Scientist: The starting design is a 68-residue minibinder against a bacterial lysozyme inhibitor LprI-like N-terminal domain-containing protein.

Target: MLKKCLVAMIFFFMTLTSAFSDQAAWIKKSDAYKAGEMINSGTVLRAYCAPCGDTKWTDLPVKQVEVKNADAEFYQVFINGKGIDLAYVYTEQEGKWVNLAMLLGLDVSDAPKFLPEPNDADSESEVHLIDNILNQCMAKDSSNANMVNCHYEAYELWDAELNKVYNQLRVRLTPKQQKALKIAQLGWIKYRDLEFKLIGSVHGSLQGSMYKLIQAAERMDIVRERTLRLRSYTDLLEGH

Starting binder: MSRREEERRFEDFLDRYFPFLDPPERYLLKVMFRSNPGAALQYIANKFGGSFPRKVEALREFIRRLRR

Modelled complex:
């Protein structure tokens, strides 16, 4: 029973009833459905739990929202298939990140009403949104197959981000610079394809899901590194 | 601290706390750590959180120290 919630998340109480951690996330039916209506697919919430050891918030992109019966009259909100404690989720209202449980009128004594502002150094040294999405995806299920799929998802997110960053950089460049960027990007695409072939060659003759995971991780990293490199140029140009 | 030094310290950490890792597992963890230390932590928590919770905690603290 306890293992379903905590195998993905690490057990923090073995001697107390599992209800202590599960029941902290459980709310009445009407509150759960109201929360479900407030959370919109395609938006990004923020997670922050100081009691959990968080020193800073993380992004929580919403793909789907579900409300499920947890036990008897109590319900839990699920975001992207994972049960969420609303006391540690924040939504943006008028430029501020406000505690979602407090917006619903729920008693939340161990969380701030407004999300702490990150300083610039923490913001620049933070783990990227897509890296956090990968880590959260892997936490759902410990199987190698799930972790492979998480890396495929992160790869697609990085590929989309690369296109976005390329266009953001391009519009800040002169025509001569744009030509140089295009030539470099075409060369990188050729490099990428050859590296994907090499990765498949090196690992593809080896049996087991571990080698599929290695390949997925390495392919994702190639796109990730290119994306961050192009972003560094955009960041430089915006900083002056 | 340089990125190469951080990677070396991570390899030393694996040698000390997870000497039983298979070669491909060890390789994967090094790949993950280079770009996303949190992914390396999550992999270790997934595979060893039940058997070696104190070692997982040690890795979590190791990664926290790198971010300071």
């Amino acid at each position: 029973m306890l293992k379903k919630c905590l195998v993905a998340m690490i057990f923090f109480f073995m001697t107390l009833t599992s209800a202590f951690s599960d029941q902290a996330a459980w709310i009445k039916k009407s509150d759960a459905y109201k929360a479900g209506e407030m959370i919109n697919s395609g938006t990004v919430l923020r997670a922050y739990c100081a009691p959990c050891g968080d020193t800073k918030w993380t992004d929580l992109p919403v793909k789907q929202v579900e409300v499920k019966n947890a036990d008897a009259e109590f319900y839990q909100v699920f975001i992207n298939g994972k049960g969420i404690d609303l006391a540690y989720v924040y939504t943006e209202q008028e430029g501020k990140w406000v505690n979602l449980a407090m917006l619903l009128g729920l008693d939340v004594s161990d969380a701030p009403k407004f999300l702490p502002e990150p300083n610039d150094a923490d913001s620049e040294s933070e783990v990227h949104l897509i890296d956090n999405i990968l880590n959260q995806c892997m936490a759902k299920d410990s199987s190698n197959a799930n972790m492979v799929n998480c890396h495929y998802e992160a790869y697609e997110l990085w590929d989309a981000e690369l296109n976005k960053v390329y266009n953001q950089l391009r519009v800040r460049l002169t025509p001569k610079q744009q030509k140089a960027l295009k030539i470099a990007q075409l060369g990188w695409i050729k490099y990428r394809d050859l590296e994907f072939k090499l990765i498949g060659s090196v690992h593809g003759s080896l049996q087991g899901s571990m080698y599929k995971l290695i390949q997925a991780a390495e392919r994702m990293d190639i796109v990730r590194e290119r994306t961050l490199r192009l972003r560094s140029y955009t960041d430089l140009l915006e900083g002056h | 601290m340089s990125r190469r030094e951080e990677e070396r310290r991570f390899e030393d950490f694996l040698d000390r706390y997870f000497p039983f890792l298979d070669p491909p597992e060890r390789y994967l963890l090094k790949v993950m750590f280079r770009s996303n230390p949190g992914a390396a932590l999550q992999y270790i928590a997934n595979k060893f959180g039940g058997s070696f919770p104190r070692k997982v905690e040690a890795l979590r603290e190791f990664i926290r120290r790198l971010r300071r």

How does it sit?

Colleague: Every structure and binding effect here is a model's prediction, with no assay behind it. On binder helix 2, Pro24, Tyr27, Leu28 and Val31 cover a largely hydrophobic target patch including Met210, Tyr211, Leu213, Ile214 and Ala217. The binder's Ser35 and Asn36 add hydrogen bonds, and helix 3 lies along the target from Asn135 to Met147. Each round alters the parent, the best design so far.

Scientist: Say whether Arg67→Ala in the binder raises predicted binding.

Colleague: It doesn't; predicted binding is about flat, so the parent stays. Arg67, on helix 4, only grazes target Val127, and alanine has no lasting contact. The pose shifts, but apparently little depends on that touch.

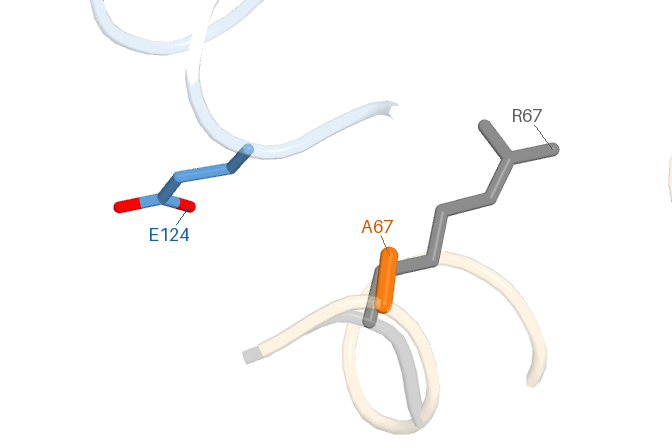
Arg67→Ala near target Glu124, with the old side chain gray, the new one orange and target residues blue. Each close-up shows one of several predicted models, with close polar atoms joined by dashes; some don't hold up in repeat predictions, and the text doesn't count them.

Scientist: Consider Ala39→Val with Asn46→Asp. Do they raise, lower or preserve modelled binding?

Colleague: They lower it sharply, leaving no reliable pose. In the parent's helix 3, Ala39's backbone hydrogen-bonds to target Asn135, and Asn46 to the backbone of target Met138. Valine adds bulk and aspartate cannot donate a hydrogen bond; either might be responsible.

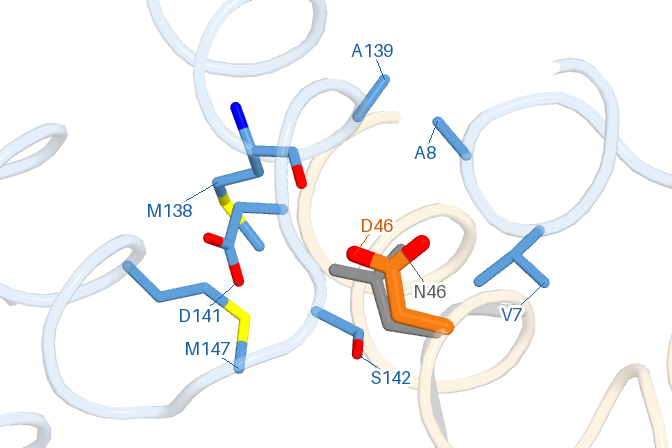
Asn46→Asp overlaid on the parent's pose, near target Met138, Asp141 and Ser142.

Scientist: Does Gln42→Arg bring stronger predicted binding than the parent's?

Colleague: No, predicted binding weakens. Gln42, on helix 3, rests against target Met138 and Ala139; arginine keeps only Ala139. The binder moves and its Lys47 loses hydrogen bonds to target Ser142 and Asn144, suggesting that the longer, charged side chain unsettles this helix.

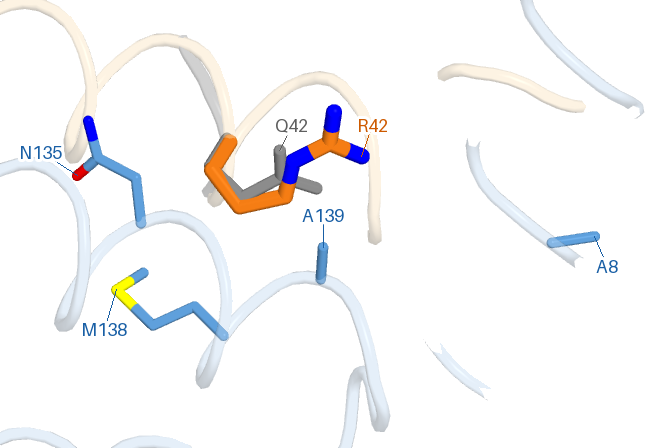
Gln42→Arg beside target Asn135, Met138 and Ala139.

Scientist: What do Phe48→His and Ile63→Val do to binding?

Colleague: They are predicted to strengthen it, and both enter the parent. Neither position, on helices 3 and 4 respectively, holds a target contact before or after, and binder Pro24 loses its packing against target Met210. The contacts don't explain this gain.

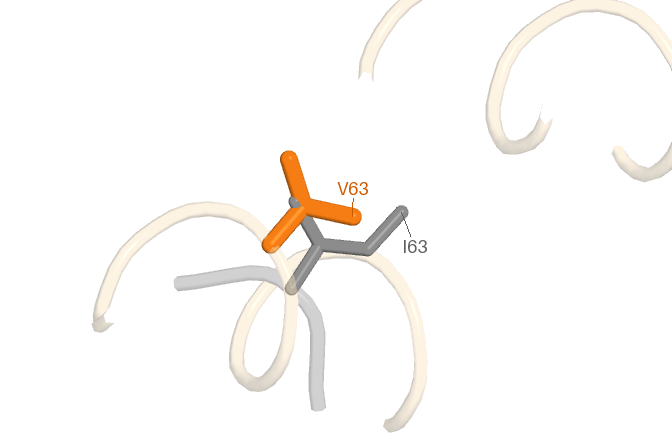
Ile63→Val, with no target residue close enough to draw.

Scientist: Could Leu28→Phe with Gly38→Lys cost the binder some grip?

Colleague: Yes, the predicted grip loosens greatly, and the placement becomes uncertain. Leu28 nestles among target Met210, Leu213 and Ile214, while Gly38, on helix 3, brushes target Asn135. Both replacements are larger, so crowding at either site is plausible.

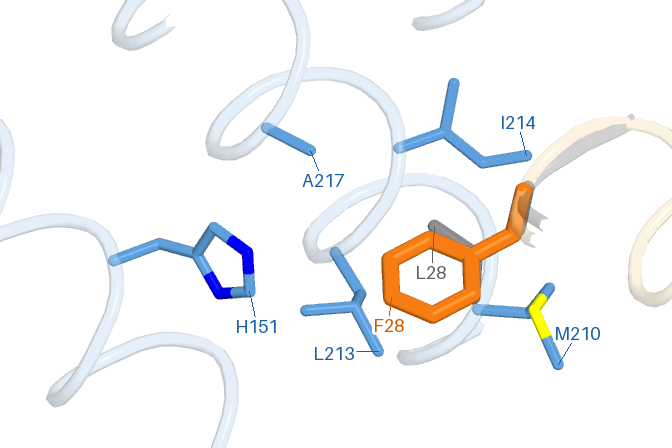
Leu28→Phe overlaid on the parent's pose, among target Met210, Leu213 and Ile214.

Scientist: What would you anticipate from Tyr27→Glu with Met32→Leu?

Colleague: A decline in computed binding. Tyr27 lies against target His203, Ile214 and Glu218, hydrogen-bonding to the last. Glutamate keeps only the Ile214 packing and puts a negative charge near Glu218, which probably repels it. Position 32, also on helix 2, touches lightly either way. The pose shifts, and binder Tyr43 leaves target Met210.

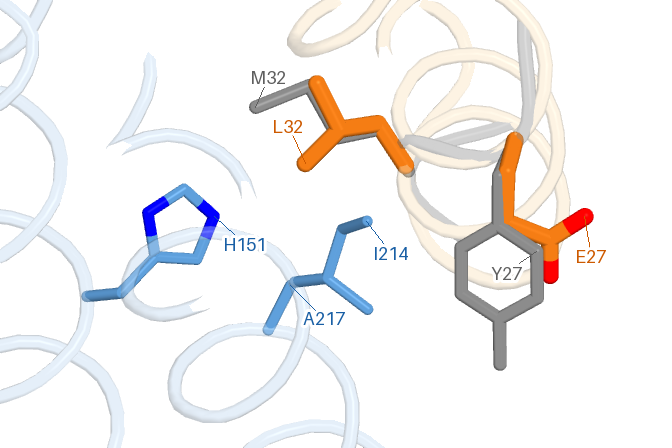
Tyr27→Glu and Met32→Leu with target His151, Ile214 and Ala217.

Scientist: Say whether Ala39→Val with Tyr43→Trp raises predicted binding.

Colleague: It doesn't; predicted binding falls steeply. Valine packs against target Leu134, Asn135 and Met138 but loses alanine's backbone hydrogen bond. Further along helix 3, tryptophan keeps tyrosine's contacts with target Met147 and Met210 while trading Leu213 for Met138. Binder Ser35 loses its bond to target Asp221. The extra bulk may keep polar partners apart.

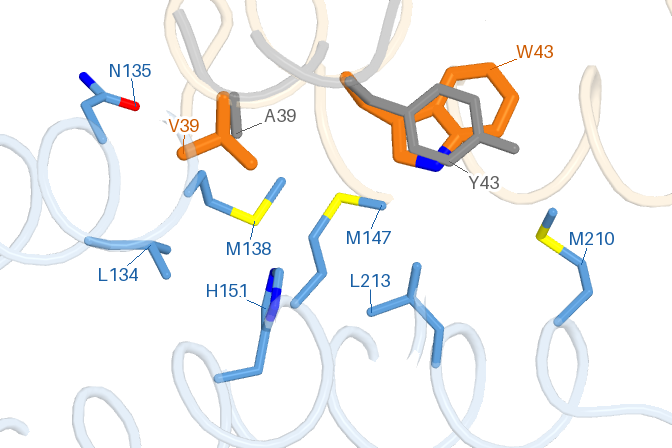
Tyr43→Trp and Ala39→Val with target Leu134, Asn135, Met138, Met147 and Met210.

Scientist: Consider Pro24→Ser with Tyr27→Phe. Is modelled binding raised, lowered or preserved?

Colleague: Lowered, with a shifted pose. Serine retains proline's contact with target Tyr211. Phenylalanine keeps the ring's packing but lacks the hydroxyl that bonds to target Glu218. That loss is a likely cause, though giving up proline's rigidity could also matter.

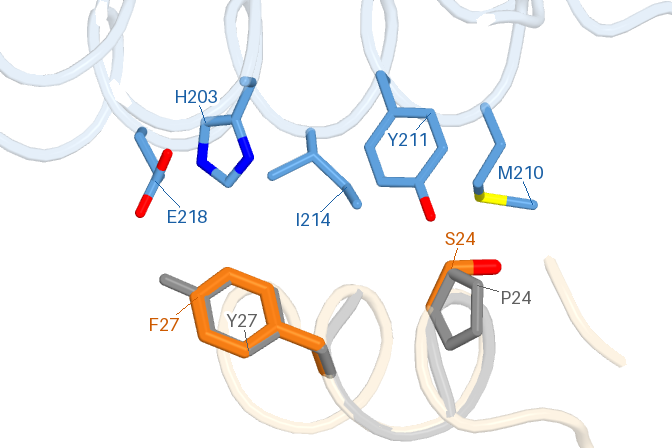
Tyr27→Phe and Pro24→Ser with target His203, Tyr211, Ile214 and Glu218.

Scientist: Does Met32→Leu alone give stronger predicted binding than the parent's?

Colleague: No, the prediction roughly matches the parent, which stays. Methionine skims target Met138, His151 and Leu213; leucine skims His151 and Ala217. This tolerance points to Tyr27→Glu as the damaging change in their shared round.

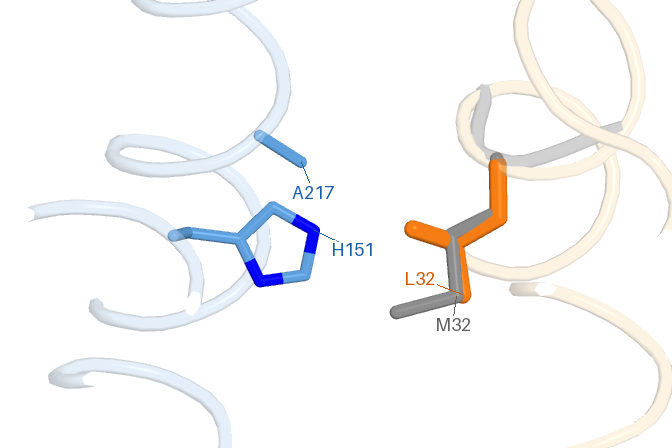
Met32→Leu near target His151 and Ala217.

Scientist: What do Met32→Tyr and Asn46→Ile do to binding?

Colleague: They weaken it greatly in the model, and no dependable pose emerges. Tyrosine may be too large where methionine and leucine fit, and isoleucine's side chain cannot replace Asn46's hydrogen bond to the target Met138 backbone. Their effects can't be separated.

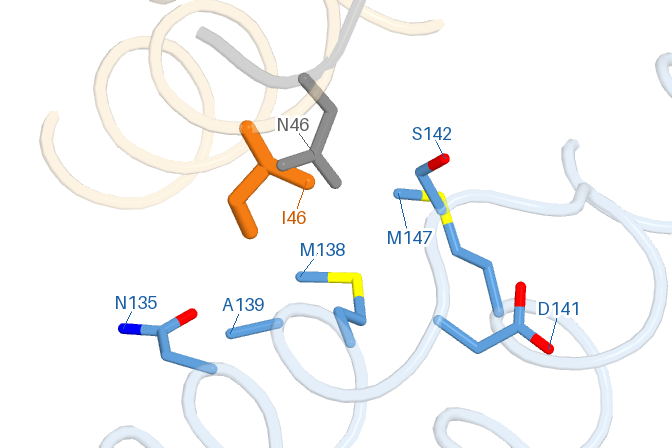
Asn46→Ile near target Met138, Ala139 and Ser142.

Scientist: Could Ser35→Thr with Ala39→Gln cost some grip?

Colleague: Yes, the modelled grip loosens. Threonine preserves serine's hydrogen bonds from helix 2 to target Asp221 and Arg224. Glutamine reaches target Leu134 and bonds to His151, but the backbone bond to Asn135 goes. As the binder shifts, its Asn36 loses bonds to target Asp131 and Asn135, and its Tyr43 leaves target Met210. The new contacts apparently don't compensate.

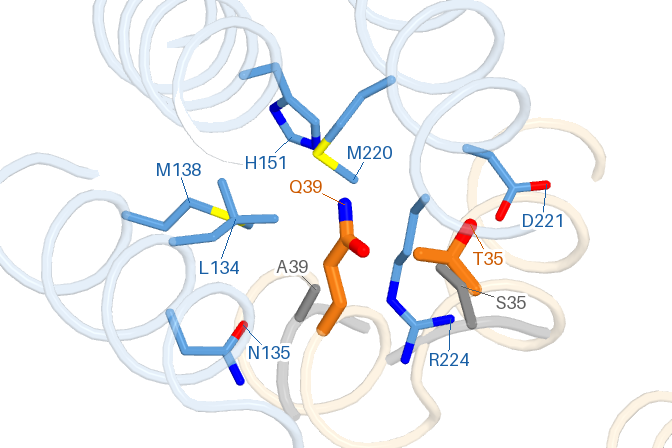
Ser35→Thr and Ala39→Gln with target Leu134, His151, Asp221 and Arg224.

Scientist: What would you expect from Ala39→Ser with Lys47→Leu?

Colleague: A large decline in predicted binding. The pose moves, though serine keeps the backbone bond to target Asn135. Lys47, on helix 3, hydrogen-bonds to target Asn144 and the Ser142 backbone, whereas leucine merely brushes Ser142 and Met147. Losing that polar anchor is the visible suspect, but serine may contribute.

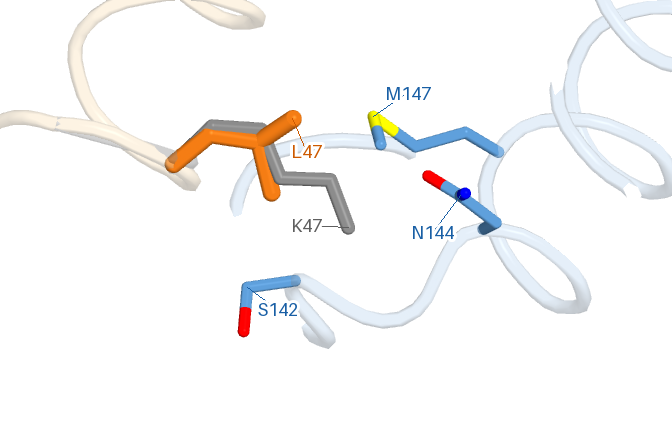
Lys47→Leu beside target Ser142, Asn144 and Met147.

Scientist: Say whether Asn36→Asp with Tyr43→Phe raises computed binding.

Colleague: It doesn't; computed binding drops sharply, without a trustworthy pose. Asn36, in the binder's loop, bonds to target Asn135 and the Asp131 backbone, so aspartate would remove a donor and bring like charges together. Phenylalanine removes Tyr43's hydroxyl, at an unknown cost.

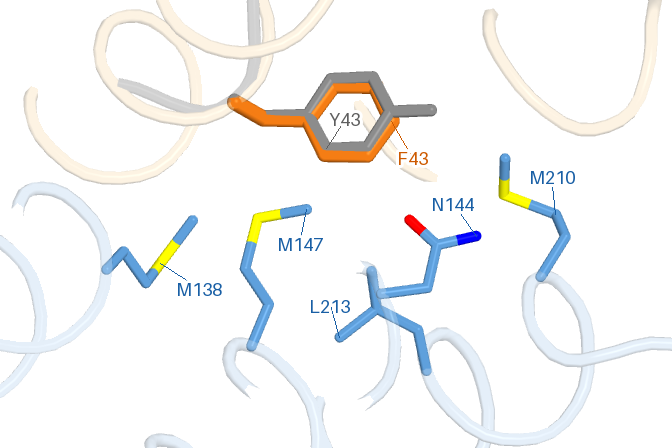
Tyr43→Phe overlaid on the parent's pose, near target Met147, Met210 and Leu213.

Scientist: Consider Ala39→Gly with Asn46→Ser. Does predicted binding rise, fall or hold?

Colleague: It falls. Serine keeps asparagine's contacts with target Met138 and Ser142, but glycine loses the bond to target Asn135. In the shifted pose, binder Pro24, Gln42 and Lys47 gain packing, while Asn36 loses its bond to target Asp131 and Tyr43 leaves target Met210 and Leu213. Glycine's flexibility may loosen helix 3.

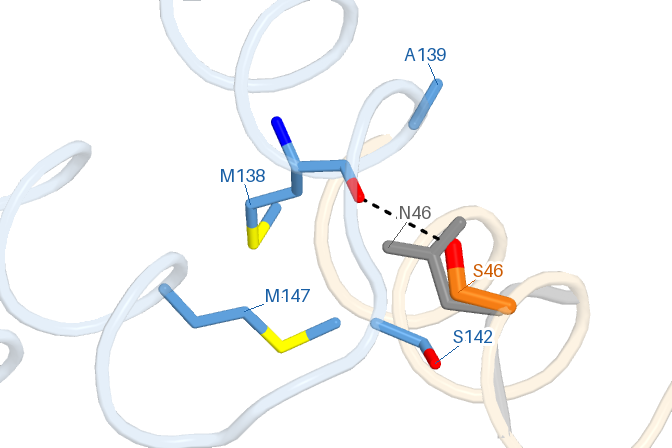
Asn46→Ser beside target Met138, Ala139 and Ser142.

Scientist: Do Arg67→His and Arg68→His bring stronger predicted binding than the parent's?

Colleague: No, it is predicted to be about equal, and neither is kept. At the binder's tail, position 68 stops packing against target Glu126 and position 67 begins to graze it. These contacts seem dispensable.

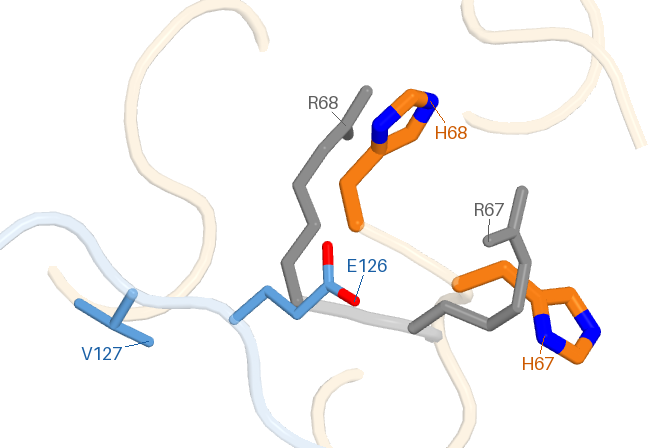
Arg67→His and Arg68→His near target Glu126 and Val127.

Scientist: What do Lys30→Arg and Ala45→Ile do to binding?

Colleague: They strengthen predicted binding, and both join the parent. The pose shifts, yet neither position, on helices 2 and 3 respectively, has a persistent target contact before or after. Better packing within the binder is conceivable, but the contacts offer no explanation.

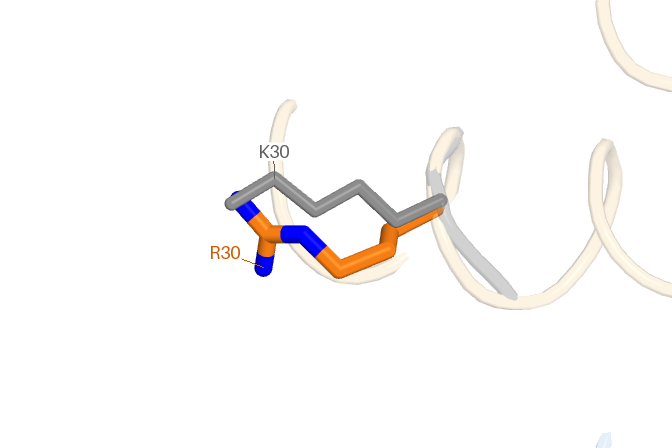
Lys30→Arg, with no target residue within drawing distance.

Scientist: Could Lys55→Glu cost the binder some grip?

Colleague: No, the predicted grip tightens, and the change is carried forward. This helix 4 position makes no stable target contact with either side chain. The pose moves and binder Met32 loses packing against target Leu213. The charge reversal might act at longer range, but that is conjecture.

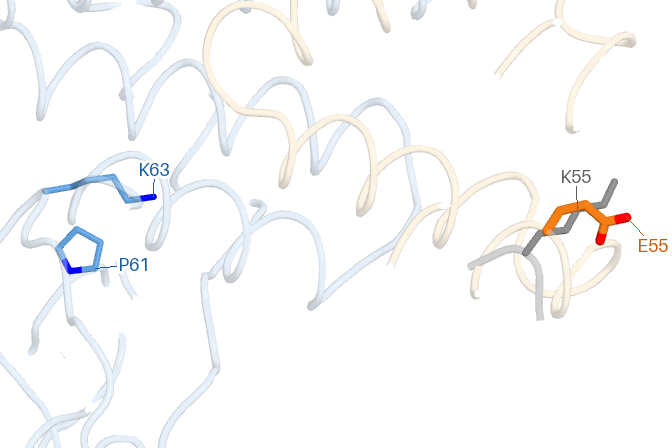
Lys55→Glu with target Pro61 and Lys63.

Scientist: What would you anticipate from Leu28→Glu with Gly38→Asn?

Colleague: A steep decline in modelled binding, with no convincing placement. Glutamate would put a charge where leucine meets hydrophobic target Met210, Leu213 and Ile214, which is probably costly. Asparagine could also crowd target Asn135, which glycine just touches.

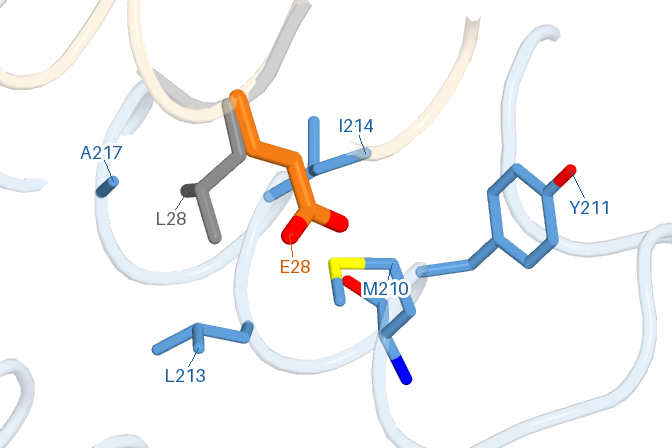
Leu28→Glu overlaid on the parent's pose, among target Met210, Leu213 and Ile214.

Scientist: Which design comes out best overall?

Colleague: The one carrying Lys30→Arg, Ala45→Ile, Phe48→His, Lys55→Glu and Ile63→Val. It is predicted to bind far better than the start, with a confidently modelled interface.

Final binder: MSRREEERRFEDFLDRYFPFLDPPERYLLRVMFRSNPGAALQYIINKHGGSFPREVEALREFVRRLRR

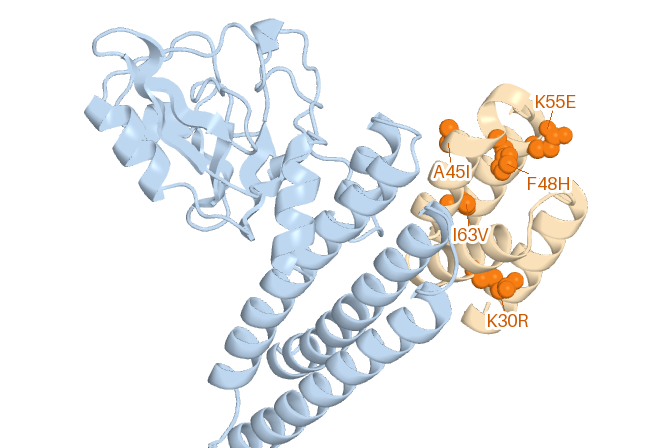
The final complex, with the target pale blue, the binder pale orange and side chains that differ from the start as orange spheres.

Scientist: What does this target want from a binder?

Colleague: The predictions favor a hydrophobic centre edged with hydrogen bonds. Binder Leu28, Val31 and aromatic Tyr43 cover the patch around target Met210, Leu213, Ile214 and Ala217, while binder Tyr27 supplies both a ring and a hydroxyl for target Glu218. Around them, the favored side chains are polar: Ser35 for target Asp221, Asn36 for target Asp131 and Asn135, Gln42 and Asn46 for target Met138, and Lys47 for target Ser142 and Asn144. Alanine appears to suit binder position 39, since every variant replacing it fares worse, though always alongside another change.

The predictions disfavor arginine at binder position 42 and glutamate at 27. Less certainly, because the changes come paired, they argue against acids at 28, 36 and 46, extra bulk at 28, 32, 38, 39 and 43, and hydrophobic replacements at 46 and 47. Every predicted gain comes from keeping the interface residues and changing positions outside steady contact with the target.